The starting design was a 72-residue minibinder modelled against a bacterial DUF4248 domain-containing protein, where it lay across several helical segments and their neighbouring loops. All structures were computed, and whether a change strengthened, weakened or preserved binding was likewise predicted rather than measured.

Target sequence: MEDEPVFRIRTYRKKELAHLYCPDITERCAIRTLTHWIKLNKELYAALLHTGYTPRARTFVPKQVSIIVRYLDEP

Starting design: SRRSTVIRDGDRTYRVVLDGDILTAFVDGETYTFRRRDRGPMALFAALSRLPDSYPNILEVVSRAIAILLAQ

Structure prediction before any mutation:
Amino acid sequence: MEDEPVFRIRTYRKKELAHLYCPDITERCAIRTLTHWIKLNKELYAALLHTGYTPRARTFVPKQVSIIVRYLDEP
Amino acid sequence: SRRSTVIRDGDRTYRVVLDGDILTAFVDGETYTFRRRDRGPMALFAALSRLPDSYPNILEVVSRAIAILLAQ
């Protein structure tokens, strides 16, 4: 393949990042799954909360994305 | 190897089977399937099918089952 998508640290809509982690299911289920994975990891959840994240957030800023991939690895 | 456990949550009983990278949850005559991620240090499982709205705790139940089954 001449081109392959490269994951980059940038702003993502929650639905966009969730789809990258869970491409084979509906957007709603992917969001539920990513939200659950974040809450499951207490260190990750605490780190995100300190940046101002709430479970109702629709967007992850680059700092939040970098934190997520540190704990969950890249999609 | 194939492992299984039973999780009770409220009035519901879930039978959860882990076989290789595939986890299957059985509840109320329905089946829900999950695949283990092949990246990252945590044993996270992504759903392969629609998740039920009628069992809002299914992800928590599955996570509890994973913890039990991988600790064996």

At one end of the interface, binder Arg37, Arg39 and Gly40 met the target's C-terminal residues, with Arg37 also resting against target Tyr21 and Trp37. Binder residues 44 to 46 gathered around the same tryptophan, while Met42 touched target Asn41 and Ala47 touched target Ile25. Further along, binder Leu51, Leu59 and Ser63 followed the target helix bearing Cys29, Arg32 and His36. Each variant was compared with the baseline, the best design at that point, from which it was made.

## Variant 1: Leu48→Trp

The Leu48→Trp variant looked like a step backward in the prediction. The binder's loop leucine had only grazed target Asp24 and Ile25, and with tryptophan the complex could not be modelled reliably. The large ring may have been hard to accommodate beside this target loop.

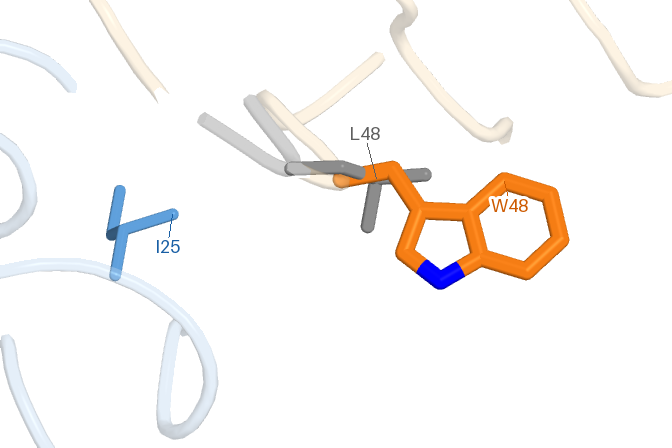
Leu48→Trp beside target Ile25, with the old side chain in gray, the new one in orange and the target in blue. Only one of the repeated predictions is pictured each time, with dashes for its possible hydrogen bonds; only those that persist from model to model count as bonds in the text.

## Variant 2: Ala43→Arg

With Ala43→Arg applied, predicted binding was greatly reduced. The loop alanine had made no consistent contact with the target, and the variant had no dependable placement, so the contacts did not explain the loss.

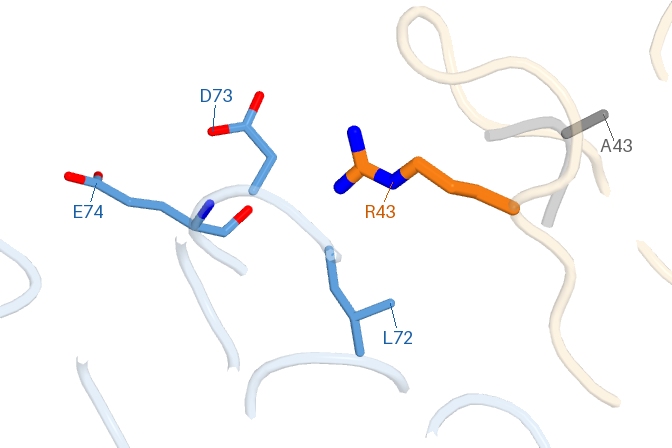
Ala43→Arg, laid onto the baseline pose, with target Leu72, Asp73 and Glu74.

## Variant 3: Glu60→Ile

The computed verdict on Glu60→Ile was a large loss. Glu60, in the binder's helix, had lightly brushed target His36, and the variant could not be positioned with confidence. A branched hydrophobic group may have been a poor substitute for a carboxylate near the histidine.

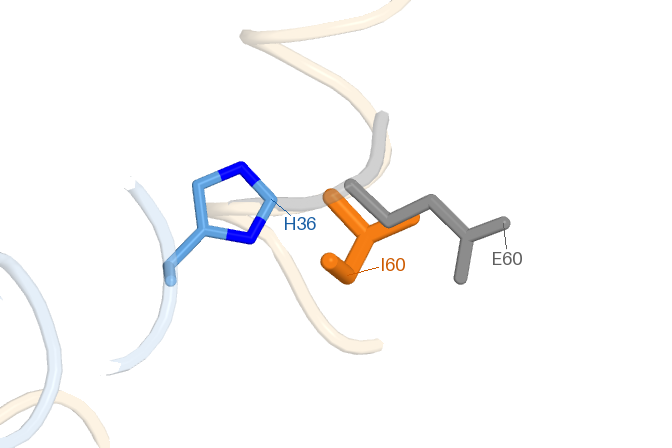
Glu60→Ile, superimposed on the baseline pose, near target His36.

## Variant 4: Arg37→Lys

Arg37→Lys was predicted to be strongly unfavorable. The loop arginine had lain against target Tyr21 and Trp37 and hydrogen-bonded to the backbone of target Leu72 and Glu74; with lysine, no reliable arrangement emerged. Since the charge was preserved, the flat guanidinium group and its hydrogen-bond donors probably mattered.

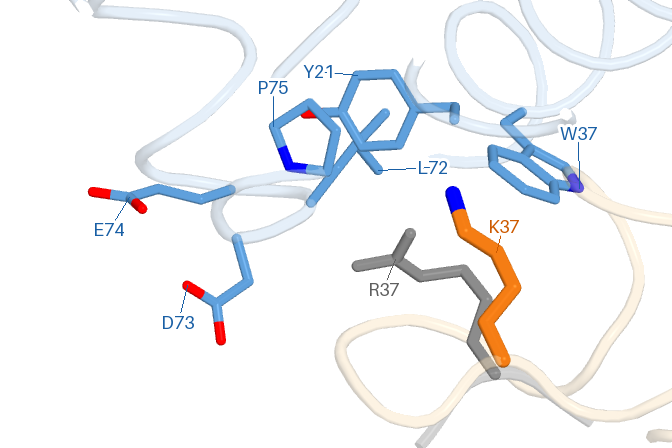
Arg37→Lys, laid onto the baseline pose, among target Tyr21, Trp37 and Leu72 to Pro75.

## Variant 5: Tyr55→Leu

In the model, Tyr55→Leu appeared to be a large step backward. The loop tyrosine had made only marginal contact with target Arg32, and the leucine variant's placement was uncertain. So slight a contact offered little explanation for the result.

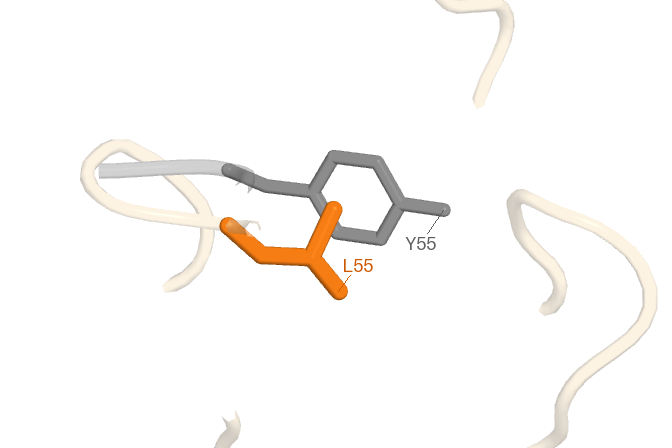
Tyr55→Leu, with no target residue near enough to be drawn.

## Variant 6: Arg39→Glu

With Arg39→Glu in place, binding was expected to be much weaker. The loop arginine had rested against target Asp73 and formed a salt bridge with target Glu74. The variant gave no trustworthy complex, plausibly because it removed that pairing and brought a negative charge to an acidic patch.

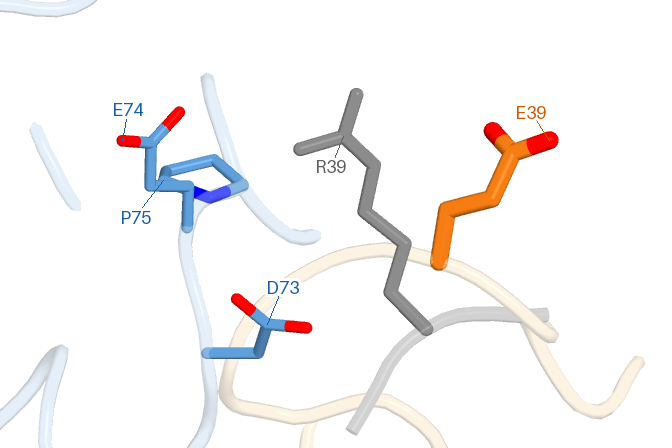
Arg39→Glu, overlaid on the baseline pose, with target Asp73, Glu74 and Pro75.

## Variant 7: Leu51→Gly

The prediction for Leu51→Gly was a large loss. Leucine had reached from a binder loop to cover target Cys29 and Arg32, and without it the binding arrangement was unresolved. Glycine presumably gave up this nonpolar packing and also loosened the loop.

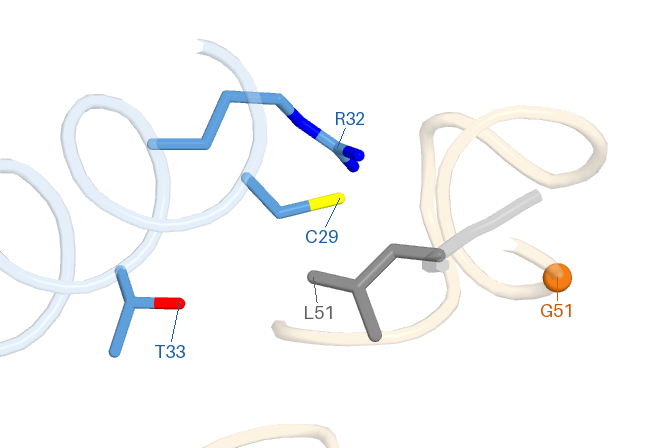
Leu51→Gly opposite target Cys29, Arg32 and Thr33.

## Variant 8: Ala47→Ile

Ala47→Ile was computed to be highly unfavorable. The alanine, in the binder's fifth strand, had sat against target Ile25, whereas the variant could not be placed reliably. Isoleucine's branched side chain may have projected too far for this close approach.

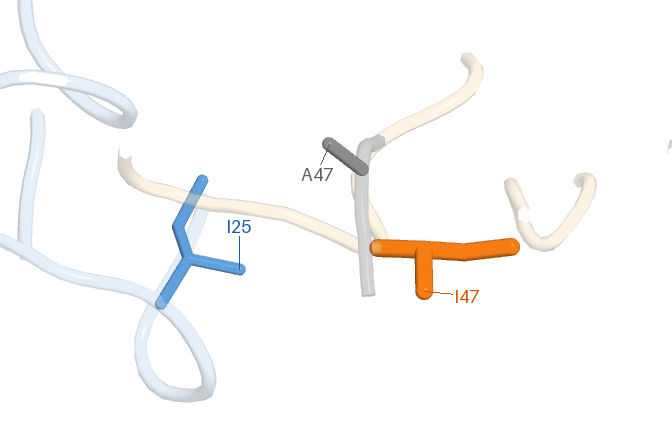
Ala47→Ile, laid onto the baseline pose, beside target Ile25.

## Variant 9: Ala47→Pro

The Ala47→Pro variant looked like a large improvement in the prediction and became the baseline. Proline kept the contact with target Ile25 and added target Thr33. Elsewhere, binder Arg39 settled against target Glu74 and binder Pro41 against target Leu72, while binder Gly40 lost its backbone hydrogen bond to target Asp73 and binder Met42 left target Asn41. Proline's compact ring probably filled space that isoleucine could not fit, and may also have restrained the backbone in a suitable shape.

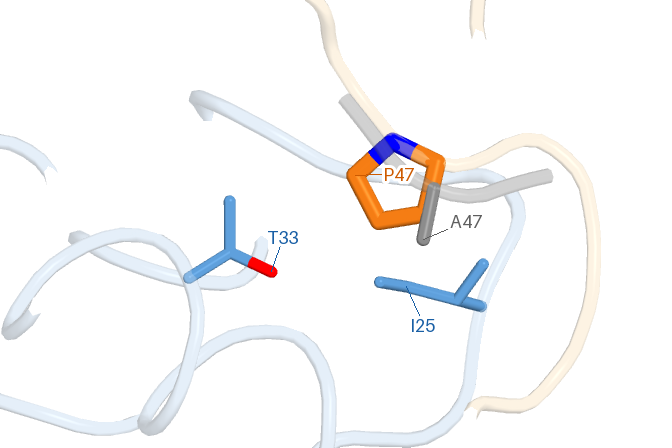
Ala47→Pro with target Ile25 and Thr33.

## Variant 10: Leu44→Phe

With Leu44→Phe applied, modelled binding was reduced. The loop leucine had rested on target Trp37. Phenylalanine retained this contact and reached target Leu40 and Leu72, but binder Pro41 lost touch with target Tyr71. The larger ring may have gained its contacts by unseating the neighbouring part of the loop.

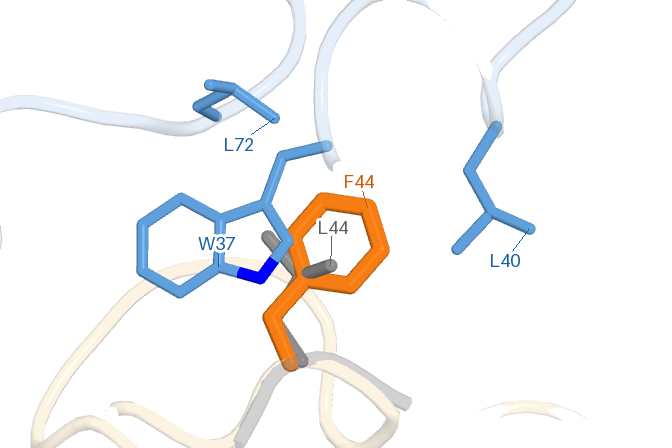
Leu44→Phe among target Trp37, Leu40 and Leu72.

## Variant 11: Arg37→Lys

The computed verdict on Arg37→Lys, now on the Pro47 baseline, was again a large loss. Lysine still met target Tyr21 and the Glu74 backbone, but no longer target Trp37 or the Leu72 backbone. Binder Arg39 also lost its packing and salt bridge with target Glu74, and binder Pro41 parted from target Tyr71. The arginine therefore seemed to position the surrounding loop as well as making its own contacts.

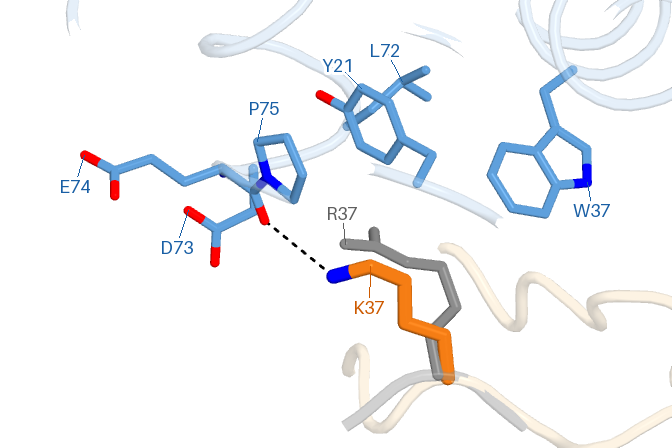
Arg37→Lys with target Tyr21, Trp37 and Leu72 to Pro75.

## Variant 12: Gly40→Ala

Gly40→Ala was predicted to be unfavorable. The loop glycine had skimmed target Leu72 and Asp73, while alanine made no stable contact. Binder Arg39 moved its salt bridge from target Glu74 to Asp73, losing its packing against Glu74 and its hydrogen bond to the target Pro75 backbone, although binder Met42 regained target Asn41. Glycine may have permitted a turn that even a methyl group disturbed.

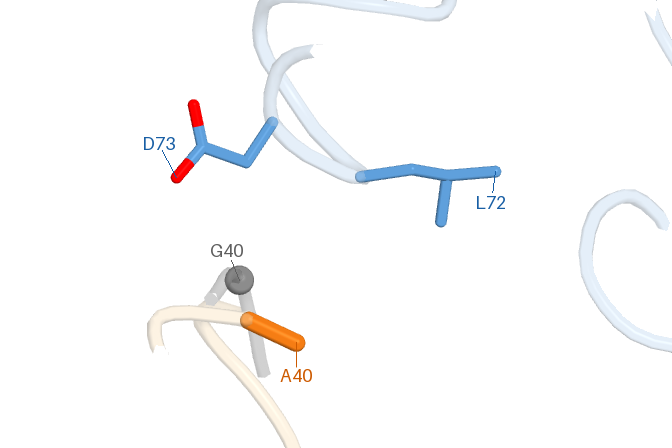
Gly40→Ala near target Leu72 and Asp73.

## Variant 13: Tyr55→Leu

On the Pro47 baseline, Tyr55→Leu appeared to improve predicted binding and was carried forward. Where tyrosine had merely grazed target Arg32, the backbones of binder Leu55 and Pro52 now hydrogen-bonded to it. The smaller side chain perhaps let the loop approach the arginine. The same change had fared far worse in the starting design, which differed only at position 47, so its benefit apparently depended on the proline.

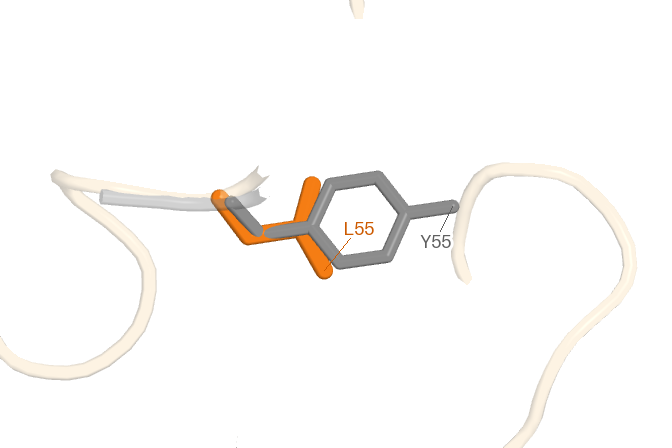
Tyr55→Leu, with no target residue within drawing distance.

## Variant 14: Arg39→Trp

With Arg39→Trp introduced, predicted binding fell sharply. Arginine had lain along target Asp73 and Glu74, forming a salt bridge to the latter and a hydrogen bond to the target Pro75 backbone. Tryptophan only brushed Asp73. New contacts from binder Met42 to target Leu40 and Asn41 apparently could not compensate for the lost polar interactions.

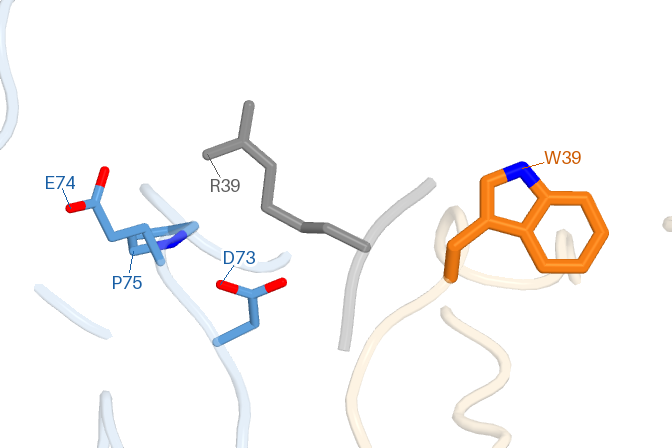
Arg39→Trp beside target Asp73, Glu74 and Pro75.

## Variant 15: Ser63→Phe

The prediction for Ser63→Phe was a large loss. This serine in the binder's helix had hydrogen-bonded to target His36 and touched target Leu40. Phenylalanine kept only the leucine contact, while binder Glu60 separated from target His36 and binder Pro41 from target Tyr71. Both the missing hydroxyl and the added bulk may have contributed.

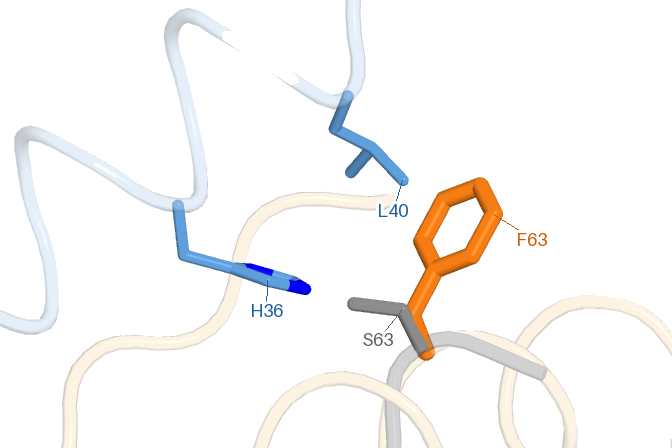
Ser63→Phe with target His36 and Leu40.

## Variant 16: Arg39→Pro

Arg39→Pro was computed to be strongly unfavorable. The arginine's interactions with target Asp73, Glu74 and Pro75 shrank to a faint contact with Asp73, and binder Pro41 lost target Leu72. Acidic, aromatic and cyclic replacements had all fared badly, suggesting that this site needed a long, positively charged side chain.

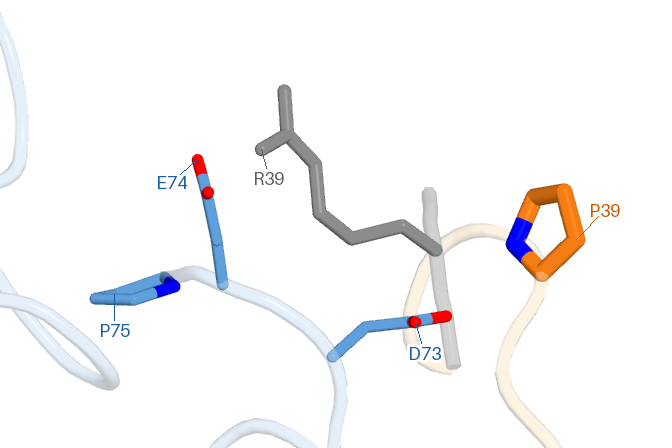
Arg39→Pro opposite target Asp73, Glu74 and Pro75.

## Variant 17: Arg50→Asp

The Arg50→Asp variant looked like an improvement in the model and became the baseline. The loop arginine had scarcely reached target Ile25 and Cys29. Aspartate nestled against target Thr26 and hydrogen-bonded to both its side chain and its backbone. A short carboxylate readily accepts bonds from hydroxyl and amide groups, which probably suited this target loop.

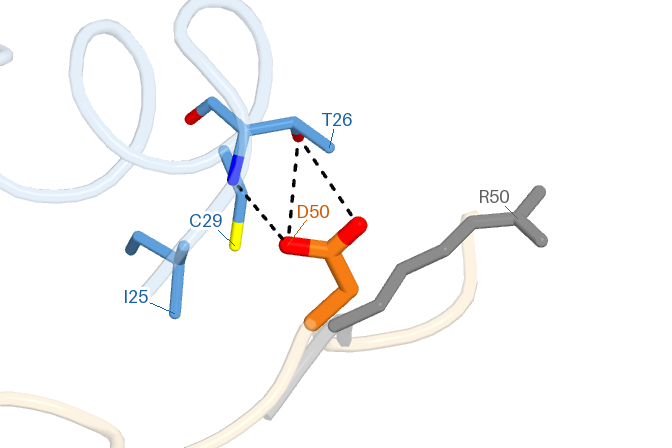
Arg50→Asp with target Ile25, Thr26 and Cys29.

## Variant 18: Glu60→Asp

With Glu60→Asp applied, predicted binding was about the same, and the baseline kept its glutamate. Packing against target His36 gave way to a hydrogen bond with the same residue. Taken with the isoleucine result on an earlier baseline, this suggested that acidic or polar character mattered more than length.

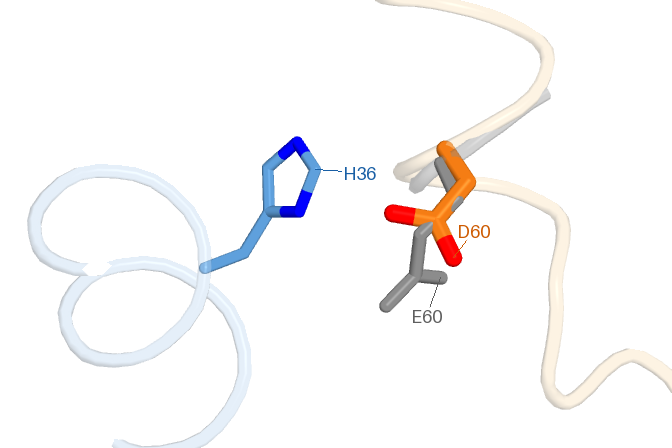
Glu60→Asp beside target His36.

## Variant 19: Leu44→Tyr

The computed verdict on Leu44→Tyr was a loss, and leucine was retained. Tyrosine preserved the contact with target Trp37, reached target Leu72 and hydrogen-bonded to target Asn41. However, binder Arg39 lost its salt bridge to target Glu74, and binder Pro41 left target Leu72. As with phenylalanine, an aromatic ring seemed to gain local contacts at the expense of the adjoining loop.

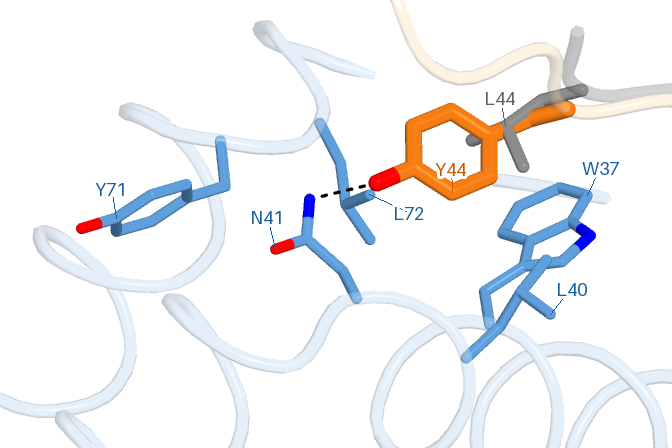
Leu44→Tyr among target Trp37, Leu40, Asn41, Tyr71 and Leu72.

## The best design and the target's preferences

The best design carried Ala47→Pro + Arg50→Asp + Tyr55→Leu. It was predicted to bind far better than the starting design, and its interface was modelled with confidence.

Final design: SRRSTVIRDGDRTYRVVLDGDILTAFVDGETYTFRRRDRGPMALFAPLSDLPDSLPNILEVVSRAIAILLAQ

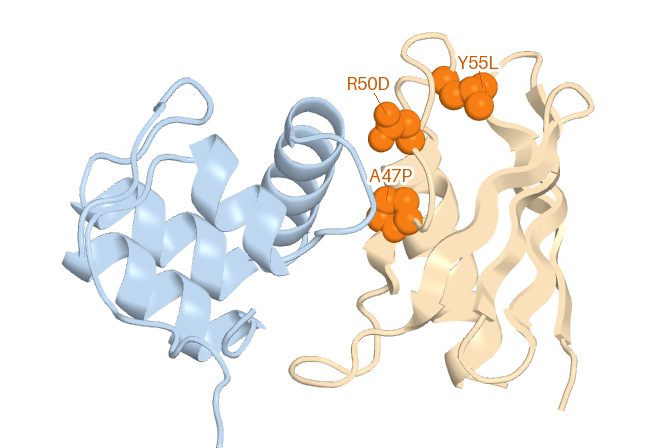
The final complex, with the target in pale blue, the binder in pale orange and the side chains that differ from the start as orange spheres.

At the target's C-terminal end, the predictions favored arginine at binder positions 37 and 39. The first joined target Tyr21 and Trp37 to the backbone of target Leu72 and Glu74, and the second paired with the Glu74 carboxylate. Nearby, binder Gly40 was preferred to alanine, Pro41 lay against target Tyr71 and Leu72, and Leu44 suited target Trp37 better than either aromatic replacement.

Around target Ile25 to Thr33, the predictions favored a compact proline at binder position 47, a short hydrogen-bond acceptor at 50 and a hydrophobic side chain at 51. With the proline present, they also favored leucine at 55, where the binder backbone engaged target Arg32. Binder Asp53 formed a salt bridge to target Arg28 in the final model, although that position was never varied. Near target His36, where binder Leu59 also rested, either acidic residue served at binder position 60, and a small hydroxyl-bearing side chain was preferred at 63.

The predictions disfavored replacing either binder arginine at 37 or 39, even with lysine at 37, and removing the side chain at 51. They also weighed against the bulky or branched replacements tried at binder positions 43, 44, 47, 48, 60 and 63, even where, as at 44, the new side chain touched more of the target.